# Designing a minibinder against a gamma-glutamylcyclotransferase AIG2-like domain-containing protein

This site, on a gamma-glutamylcyclotransferase AIG2-like domain-containing protein from Gammaproteobacteria, is built mostly of loops in which aromatic rings, prolines and a methionine lie among charged residues. A binder has to cover the nonpolar groups while leaving charges and backbone amides with partners or access to water. All binding effects and structures described here are computed predictions, not laboratory measurements.

Target sequence: MNRLFAYGTLCPDRENAHILGNIGGEWQKASVNGVVHTLDWGPDQGLPALVLDENAPKVSGLVFSTDKLAEHWPMLDEFEGFQYQRVKVMVEFETGEMIESWTYQMNPHAKPMQLESERT

Starting minibinder, 89 residues: GRVKVYEETLRPVGGDKYFDADLLVPAPPDARLTVEAVDLDTGKPVKAELYGLDYDPNAKELEIVAVISDIKDMKIGRFRFTITVEDPQ

Modelled complex:
Amino acid sequence: MNRLFAYGTLCPDRENAHILGNIGGEWQKASVNGVVHTLDWGPDQGLPALVLDENAPKVSGLVFSTDKLAEHWPMLDEFEGFQYQRVKVMVEFETGEMIESWTYQMNPHAKPMQLESERT
Amino acid sequence: GRVKVYEETLRPVGGDKYFDADLLVPAPPDARLTVEAVDLDTGKPVKAELYGLDYDPNAKELEIVAVISDIKDMKIGRFRFTITVEDPQ
């Protein structure tokens, strides 16, 4: 599958647009069902993180498409880091077409170890 | 508590913001873990934090990430992580 739904810093005109721009591909407006949170812990705190939820309203973003994605997933996974998890999602284009895409959601398994060390 | 030592050669990740090591630690799922880290190129201690990812009940291992984010010069480095495993209370 040669699609990635982006909703944060990887988008065009954002601070990390060069990551996907160096691969080269096409962008198309799309949406998914979920909620975007701001991470409040870890090395990526302050960054947007999607939590997918079929019962949630639509979150707007962009689908990046290229047949070159297959060779770049390891680099993209490394760039996103452990606080994100790459998963499949049904995206809705502005036409109403539904198609499967990858996206980086908040990693539900990642958590701080020993969080209580700052409390006495 | 048991002590496990890991030596890792790491590249900066997360857009060159930190180093991370994905470590497998033999421990029960509710074990308390602590970490100390040393930069092997300088010999100096560095601050590290632990984050949990998963538990494999067949292997009886925790999958954790040890993170170093307070280094000014983000280039490939060598690190020693010392993980202390403590029994649950």

Initially, the binder's strand 4 forms backbone hydrogen bonds with target K111 and M113, its strands 2, 4 and 5 surround target F82, and its R11 and K17 form salt bridges with target E78 and D44, respectively.

Each mutant is made from and compared with the template, the best design so far. Residues belong to the binder unless marked as the target's.

## 1. L50T, L53H, V67E

Together, L50T, L53H and V67E are predicted to be strongly deleterious. In the template, L50 and L53 on strand 4 touch target M113 and A110, and V67 on strand 5 meets target F82. The mutant cannot be placed reliably. Making these nonpolar contacts polar is a plausible cause, though the individual effects cannot be separated.

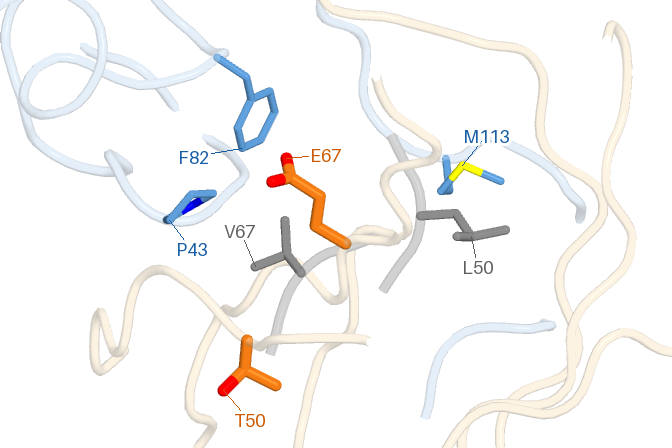
V67E and L50T, with old side chains in gray, new ones in orange, and target P43, F82 and M113 in blue. The close-ups each come from a single predicted structure, whose polar contacts are dashed; the text counts only contacts that most of the models share.

## 2. Y18Q, Y51S, V67R

The Y18Q, Y51S, V67R mutant ranks far lower. All three original residues contact target F82, with Y18 on strand 2 also reaching target P43, and Y51 spanning target W41 to P43, K111 and P112. No dependable binding mode emerges, probably because removing two rings and adding a charge dismantles this hydrophobic cluster.

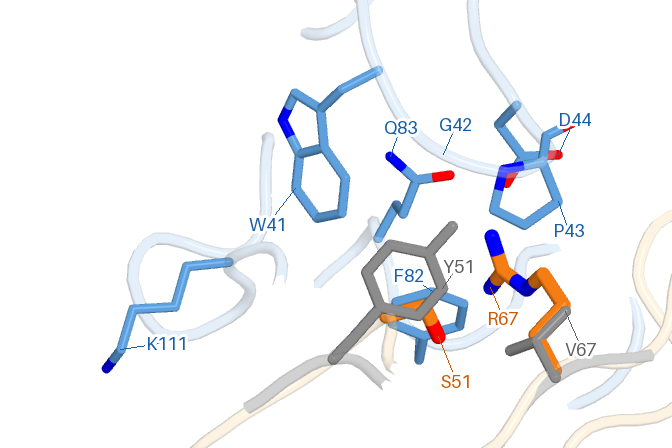
Y51S and V67R, laid onto the template's pose, with target W41, P43, F82 and K111.

## 3. G52F

G52F is predicted to be beneficial, and this mutant becomes the template. The strand 4 backbone keeps its hydrogen bond to target K111, while the new ring lies against target K111 and M113. A backbone hydrogen bond also appears between G15 and target F79. The ring likely helps by covering the methionine and the hydrocarbon stem of the lysine, which glycine cannot do.

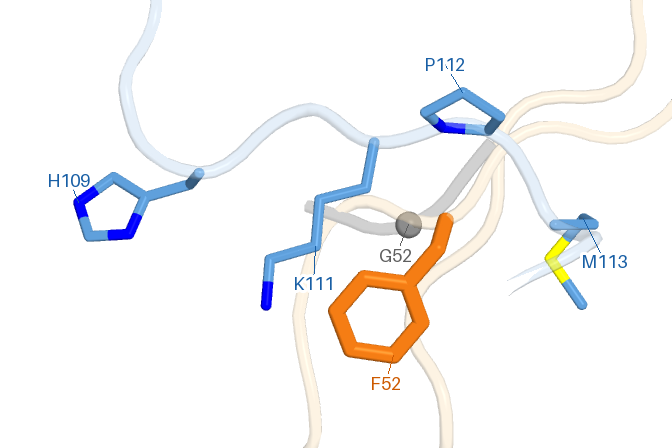
G52F with target H109, K111, P112 and M113.

## 4. L50I, Y51E, L53N

Combining L50I, Y51E and L53N gives a much poorer predicted binder. The template uses L50 against target M113, L53 against target A110, and Y51 against target W41, G42, P43 and F82. The mutant's placement is uncertain. A carboxylate in the tyrosine's largely nonpolar surroundings is the chemical suspect, but Y51E is not tested alone.

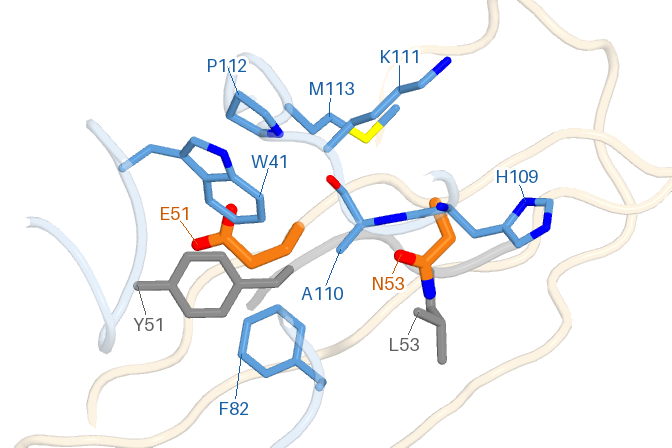
Y51E and L53N with target W41, F82 and A110.

## 5. D20E, E49S, F52P

With D20E, E49S and F52P, the design comes out far behind in the prediction. D20 on strand 2 only grazes target F82, and E49 has no lasting target contact, whereas F52 is hydrogen bonded to the backbone of target K111. Proline lacks an amide hydrogen and fits strands poorly, which may explain why no convincing complex is modelled.

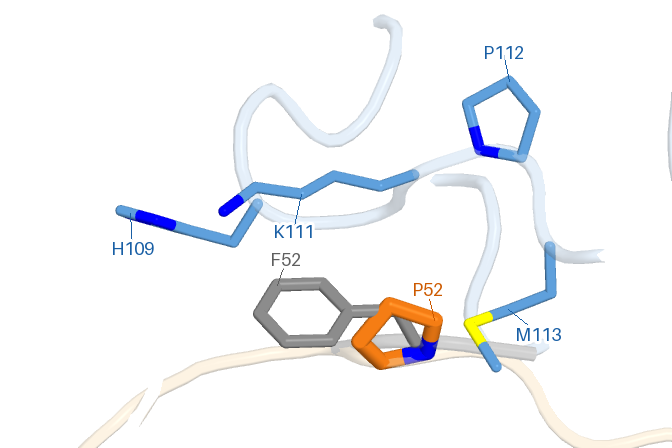
F52P with target K111, P112 and M113.

## 6. D16G, D20K, F52V

The mutant carrying D16G, D20K and F52V is predicted to bind more weakly. Loop position 16 still has no steady partner, K20 rests on target F82, and Y18 gains a hydrogen bond to that residue's backbone. V52 retains the contacts with target K111 and M113. The contacts do not explain the decline, although valine may cover less surface than phenylalanine.

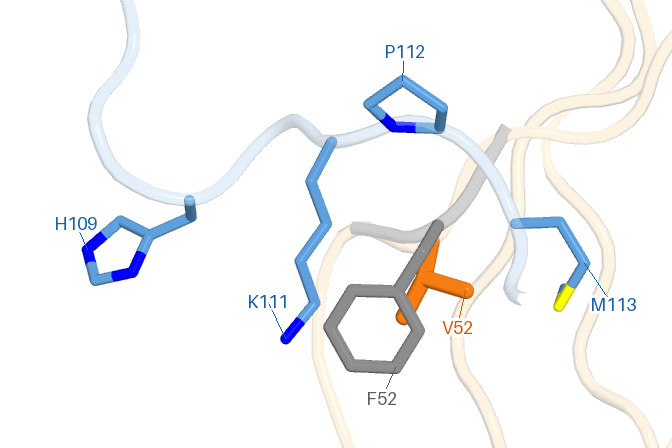
F52V with target K111, P112 and M113.

## 7. Y18M

Y18M alone ranks lower. Methionine still touches target P43 but gives up target F82, and the hydrogen bond from G15 to target F79 disappears. A flexible chain seems a poor replacement for tyrosine's flat, rigid side chain beside these two target rings.

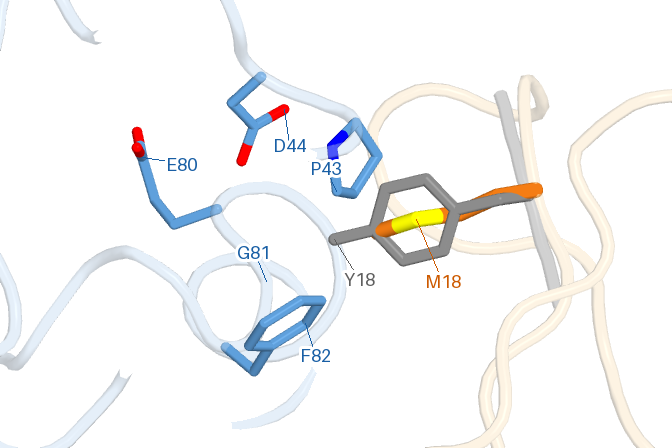
Y18M with target P43, D44 and F82.

## 8. D20G, F52D, L53V

D20G, F52D and L53V yield a poorer predicted binder. G20 loses the faint contact with target F82, and V53 merely brushes target F82, N107, H109 and A110, where leucine sat against the alanine. D52 keeps its position's contacts and adds a salt bridge to target K111. That ion pair apparently cannot offset the accompanying changes.

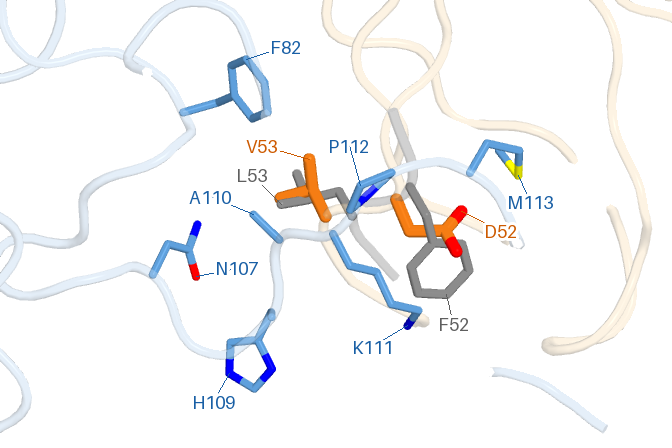
F52D and L53V with target F82, A110, K111 and M113.

## 9. L50Y

The substitution L50Y is predicted to be deleterious. Tyrosine contacts target L115 instead of target M113, and L33 on strand 3 also loses that methionine. The larger ring may be too bulky to preserve the local packing.

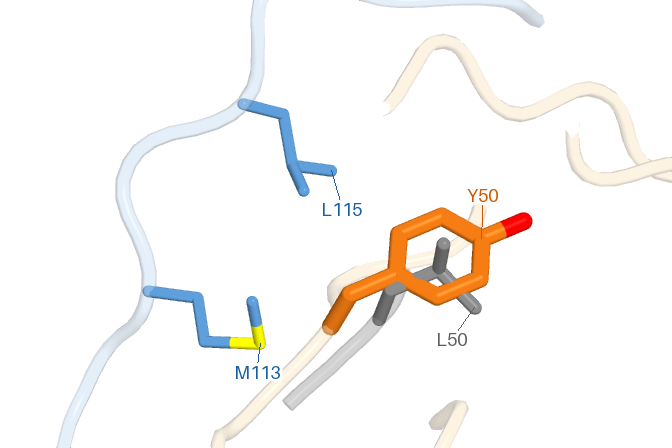
L50Y with target M113 and L115.

## 10. L50G

L50G is predicted to be roughly neutral, and the template keeps its leucine. Glycine scarcely reaches target M113, while G15 loses its bond to target F79 and Y18 its contact with target F82. These losses do not explain the unchanged ranking, which suggests that the leucine side chain is dispensable here.

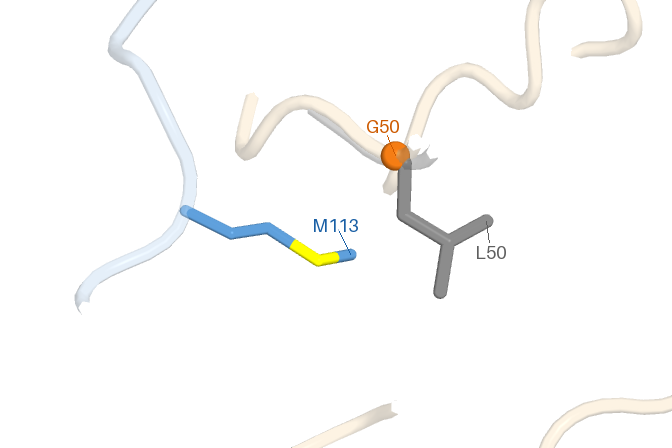
L50G with target M113.

## 11. V13L, Y18F, L53V

The combination of V13L, Y18F and L53V ranks far lower. In the template, loop residue V13 touches target E78, Y18 meets target P43 and F82, and L53 meets target A110. The mutant has no trustworthy pose to reveal a cause. Each substitution is conservative, so exact shape or the tyrosine hydroxyl may matter beyond hydrophobicity.

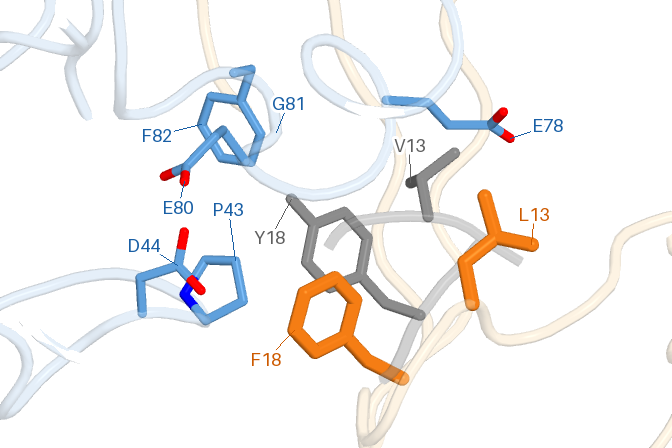
Y18F and V13L with target P43, E78 and F82.

## 12. V13S, L50M, V65S

With V13S, L50M and V65S, the design is predicted to bind much more weakly. Packing against target E78 and M113 fades to glancing contact at S13 and M50, while S65 on strand 5 still meets target F82. Since position 50 tolerates glycine, the serines are the likelier cause: each offers a hydroxyl where valine offered nonpolar surface.

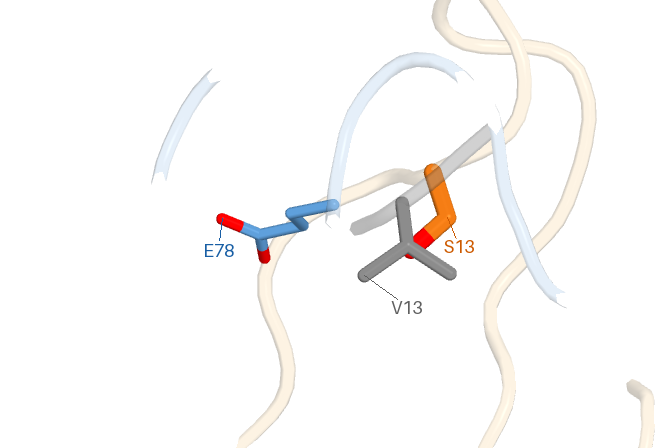
V13S with target E78.

## 13. V67R

On its own, V67R is predicted to be strongly deleterious. Valine sits against target F82, and with arginine the binder cannot be positioned with confidence. A long, charged side chain presumably does not fit this hydrophobic contact. The substitution might suffice to explain mutant 2, so that result says little about its two tyrosines.

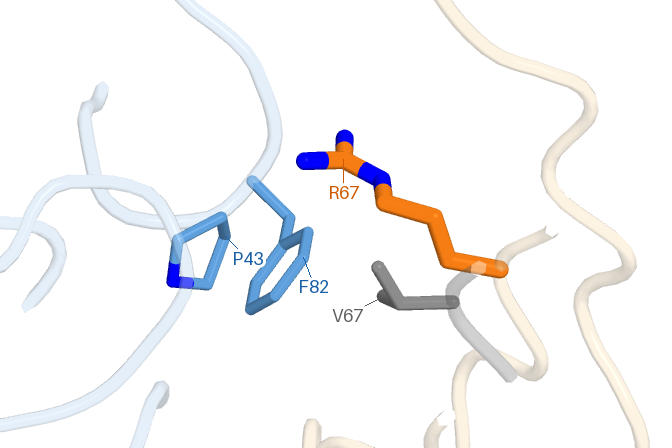
V67R with target P43 and F82.

## 14. V13H

V13H comes out behind in the prediction. Both side chains lie against target E78, so the contacts leave the difference unexplained. Compact, branched valine may simply suit this loop better.

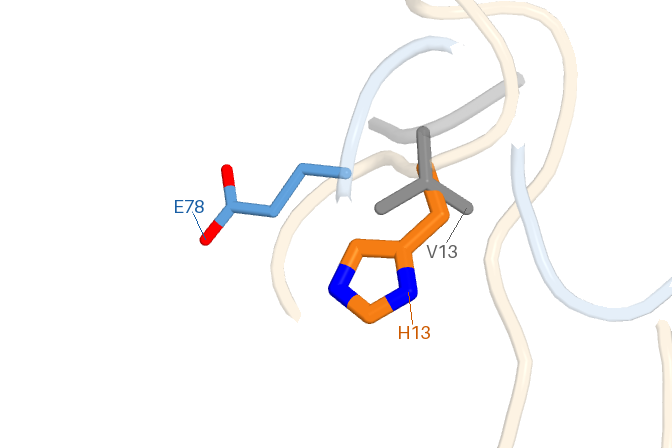
V13H with target E78.

## 15. P28S, A59R, S69M

The loop substitutions P28S, A59R and S69M give a much better predicted binder, and all three enter the template. Positions 28 and 59 make no persistent target contact before or after, but M69 reaches target P43, which serine did not. The gain comes despite G15 losing its bond to target F79 and Y18 its contact with target F82. Methionine covering the proline ring is a reasonable explanation, although the other substitutions could act through loop conformation.

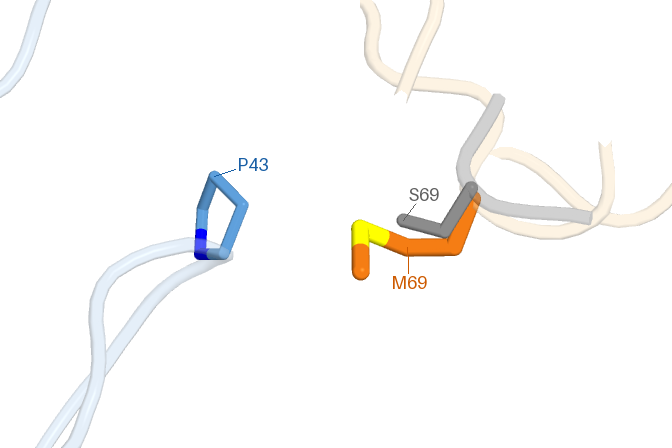
S69M with target P43.

## 16. K4Y, D20A, M74K

The K4Y, D20A, M74K mutant ranks higher and becomes the template. None of the new side chains, on strand 1, strand 2 and a loop, steadily touches the target. However, Y18 regains target F82, L33 makes a backbone hydrogen bond to target Q114, and L50 pairs with the backbone of target M113. The effect looks indirect, perhaps involving removal of the D20 charge beside target F82.

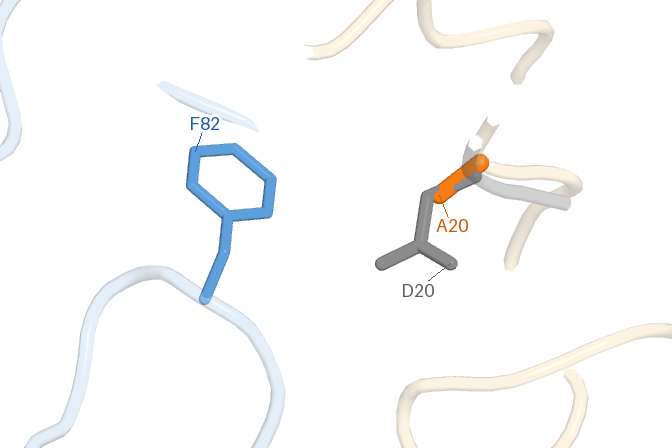
D20A with target F82.

## 17. G14P, D39N, M69E

G14P, D39N and M69E put the design far behind in the prediction. Loop residue G14 had a backbone hydrogen bond to target E78, whereas proline simply leans on target E78 and F79. R11 loses its salt bridge, although K17 gains a hydrogen bond to the backbone of target F79. Position 39 remains without a target partner, and E69 still touches target P43. Both the lost bonds to target E78 and the charge against the target's proline could contribute.

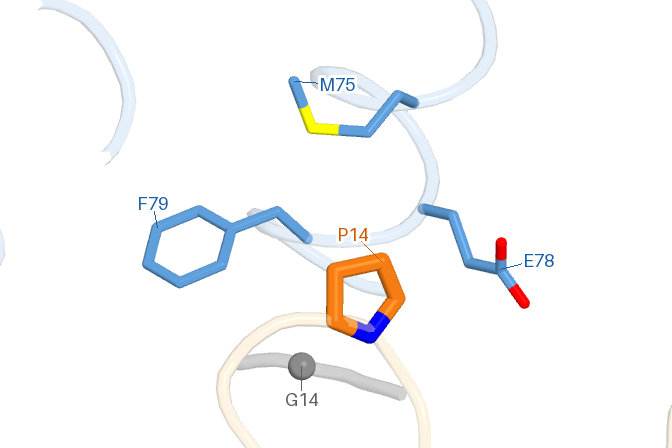
G14P, with the template laid onto the mutant's pose, beside target M75, E78 and F79.

## 18. G14R, L33Y, L50E

The G14R, L33Y, L50E mutant is a much poorer predicted binder. The pose shifts: R14 trades the backbone bond to target E78 for one to target F79, touches target L47 and forms a salt bridge with target D44, which K17 loses. Y18 leaves target F82 for target D44, and V13 moves from target E78 to target G81. Y33 adds packing against target Q114, but E50 loses its backbone bond to target M113. The new contacts seem to come at the expense of a better overall arrangement.

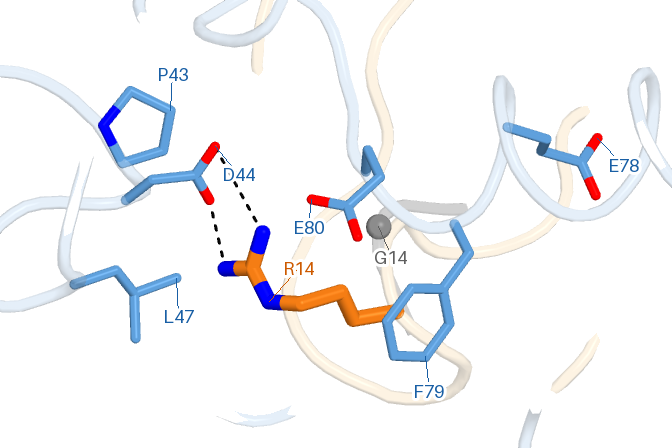
G14R with target D44, L47, E78 and F79.

## What this target wants from a binder

The best design is mutant 16, which carries K4Y, D20A, P28S, G52F, A59R, S69M and M74K and ranks far above the starting design, with a confidently predicted interface.

Final sequence: GRVYVYEETLRPVGGDKYFAADLLVPASPDARLTVEAVDLDTGKPVKAELYFLDYDPNRKELEIVAVIMDIKDKKIGRFRFTITVEDPQ

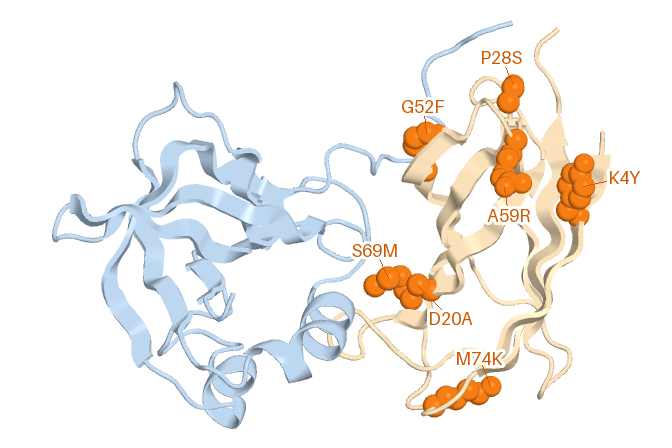
The final complex, with the target in pale blue, the binder in pale orange, and side chains that differ from the start as orange spheres.

The predictions favor a hydrophobic cluster around target F82, made of tyrosines at 18 and 51, leucine at 53 and valines at 65 and 67, with M69 joining the tyrosines on target P43. They also favor backbone pairing of positions 50 and 52 with target M113 and K111, covered by an aromatic ring at 52. At the acidic edge, the preferred arrangement keeps R11, compact V13 and G14 on target E78, and K17 on target D44. Single substitutions support the choices at 13, 18, 52 and 67, while the others rest on combined substitutions or modelled contacts.

The predictions disfavor charged or small polar side chains in the hydrophobic cluster, proline where the backbone hydrogen bonds to the target, and a bulky ring at 50, where glycine is tolerated. They also caution against assuming that conservative substitutions are harmless or that a new salt bridge improves a design.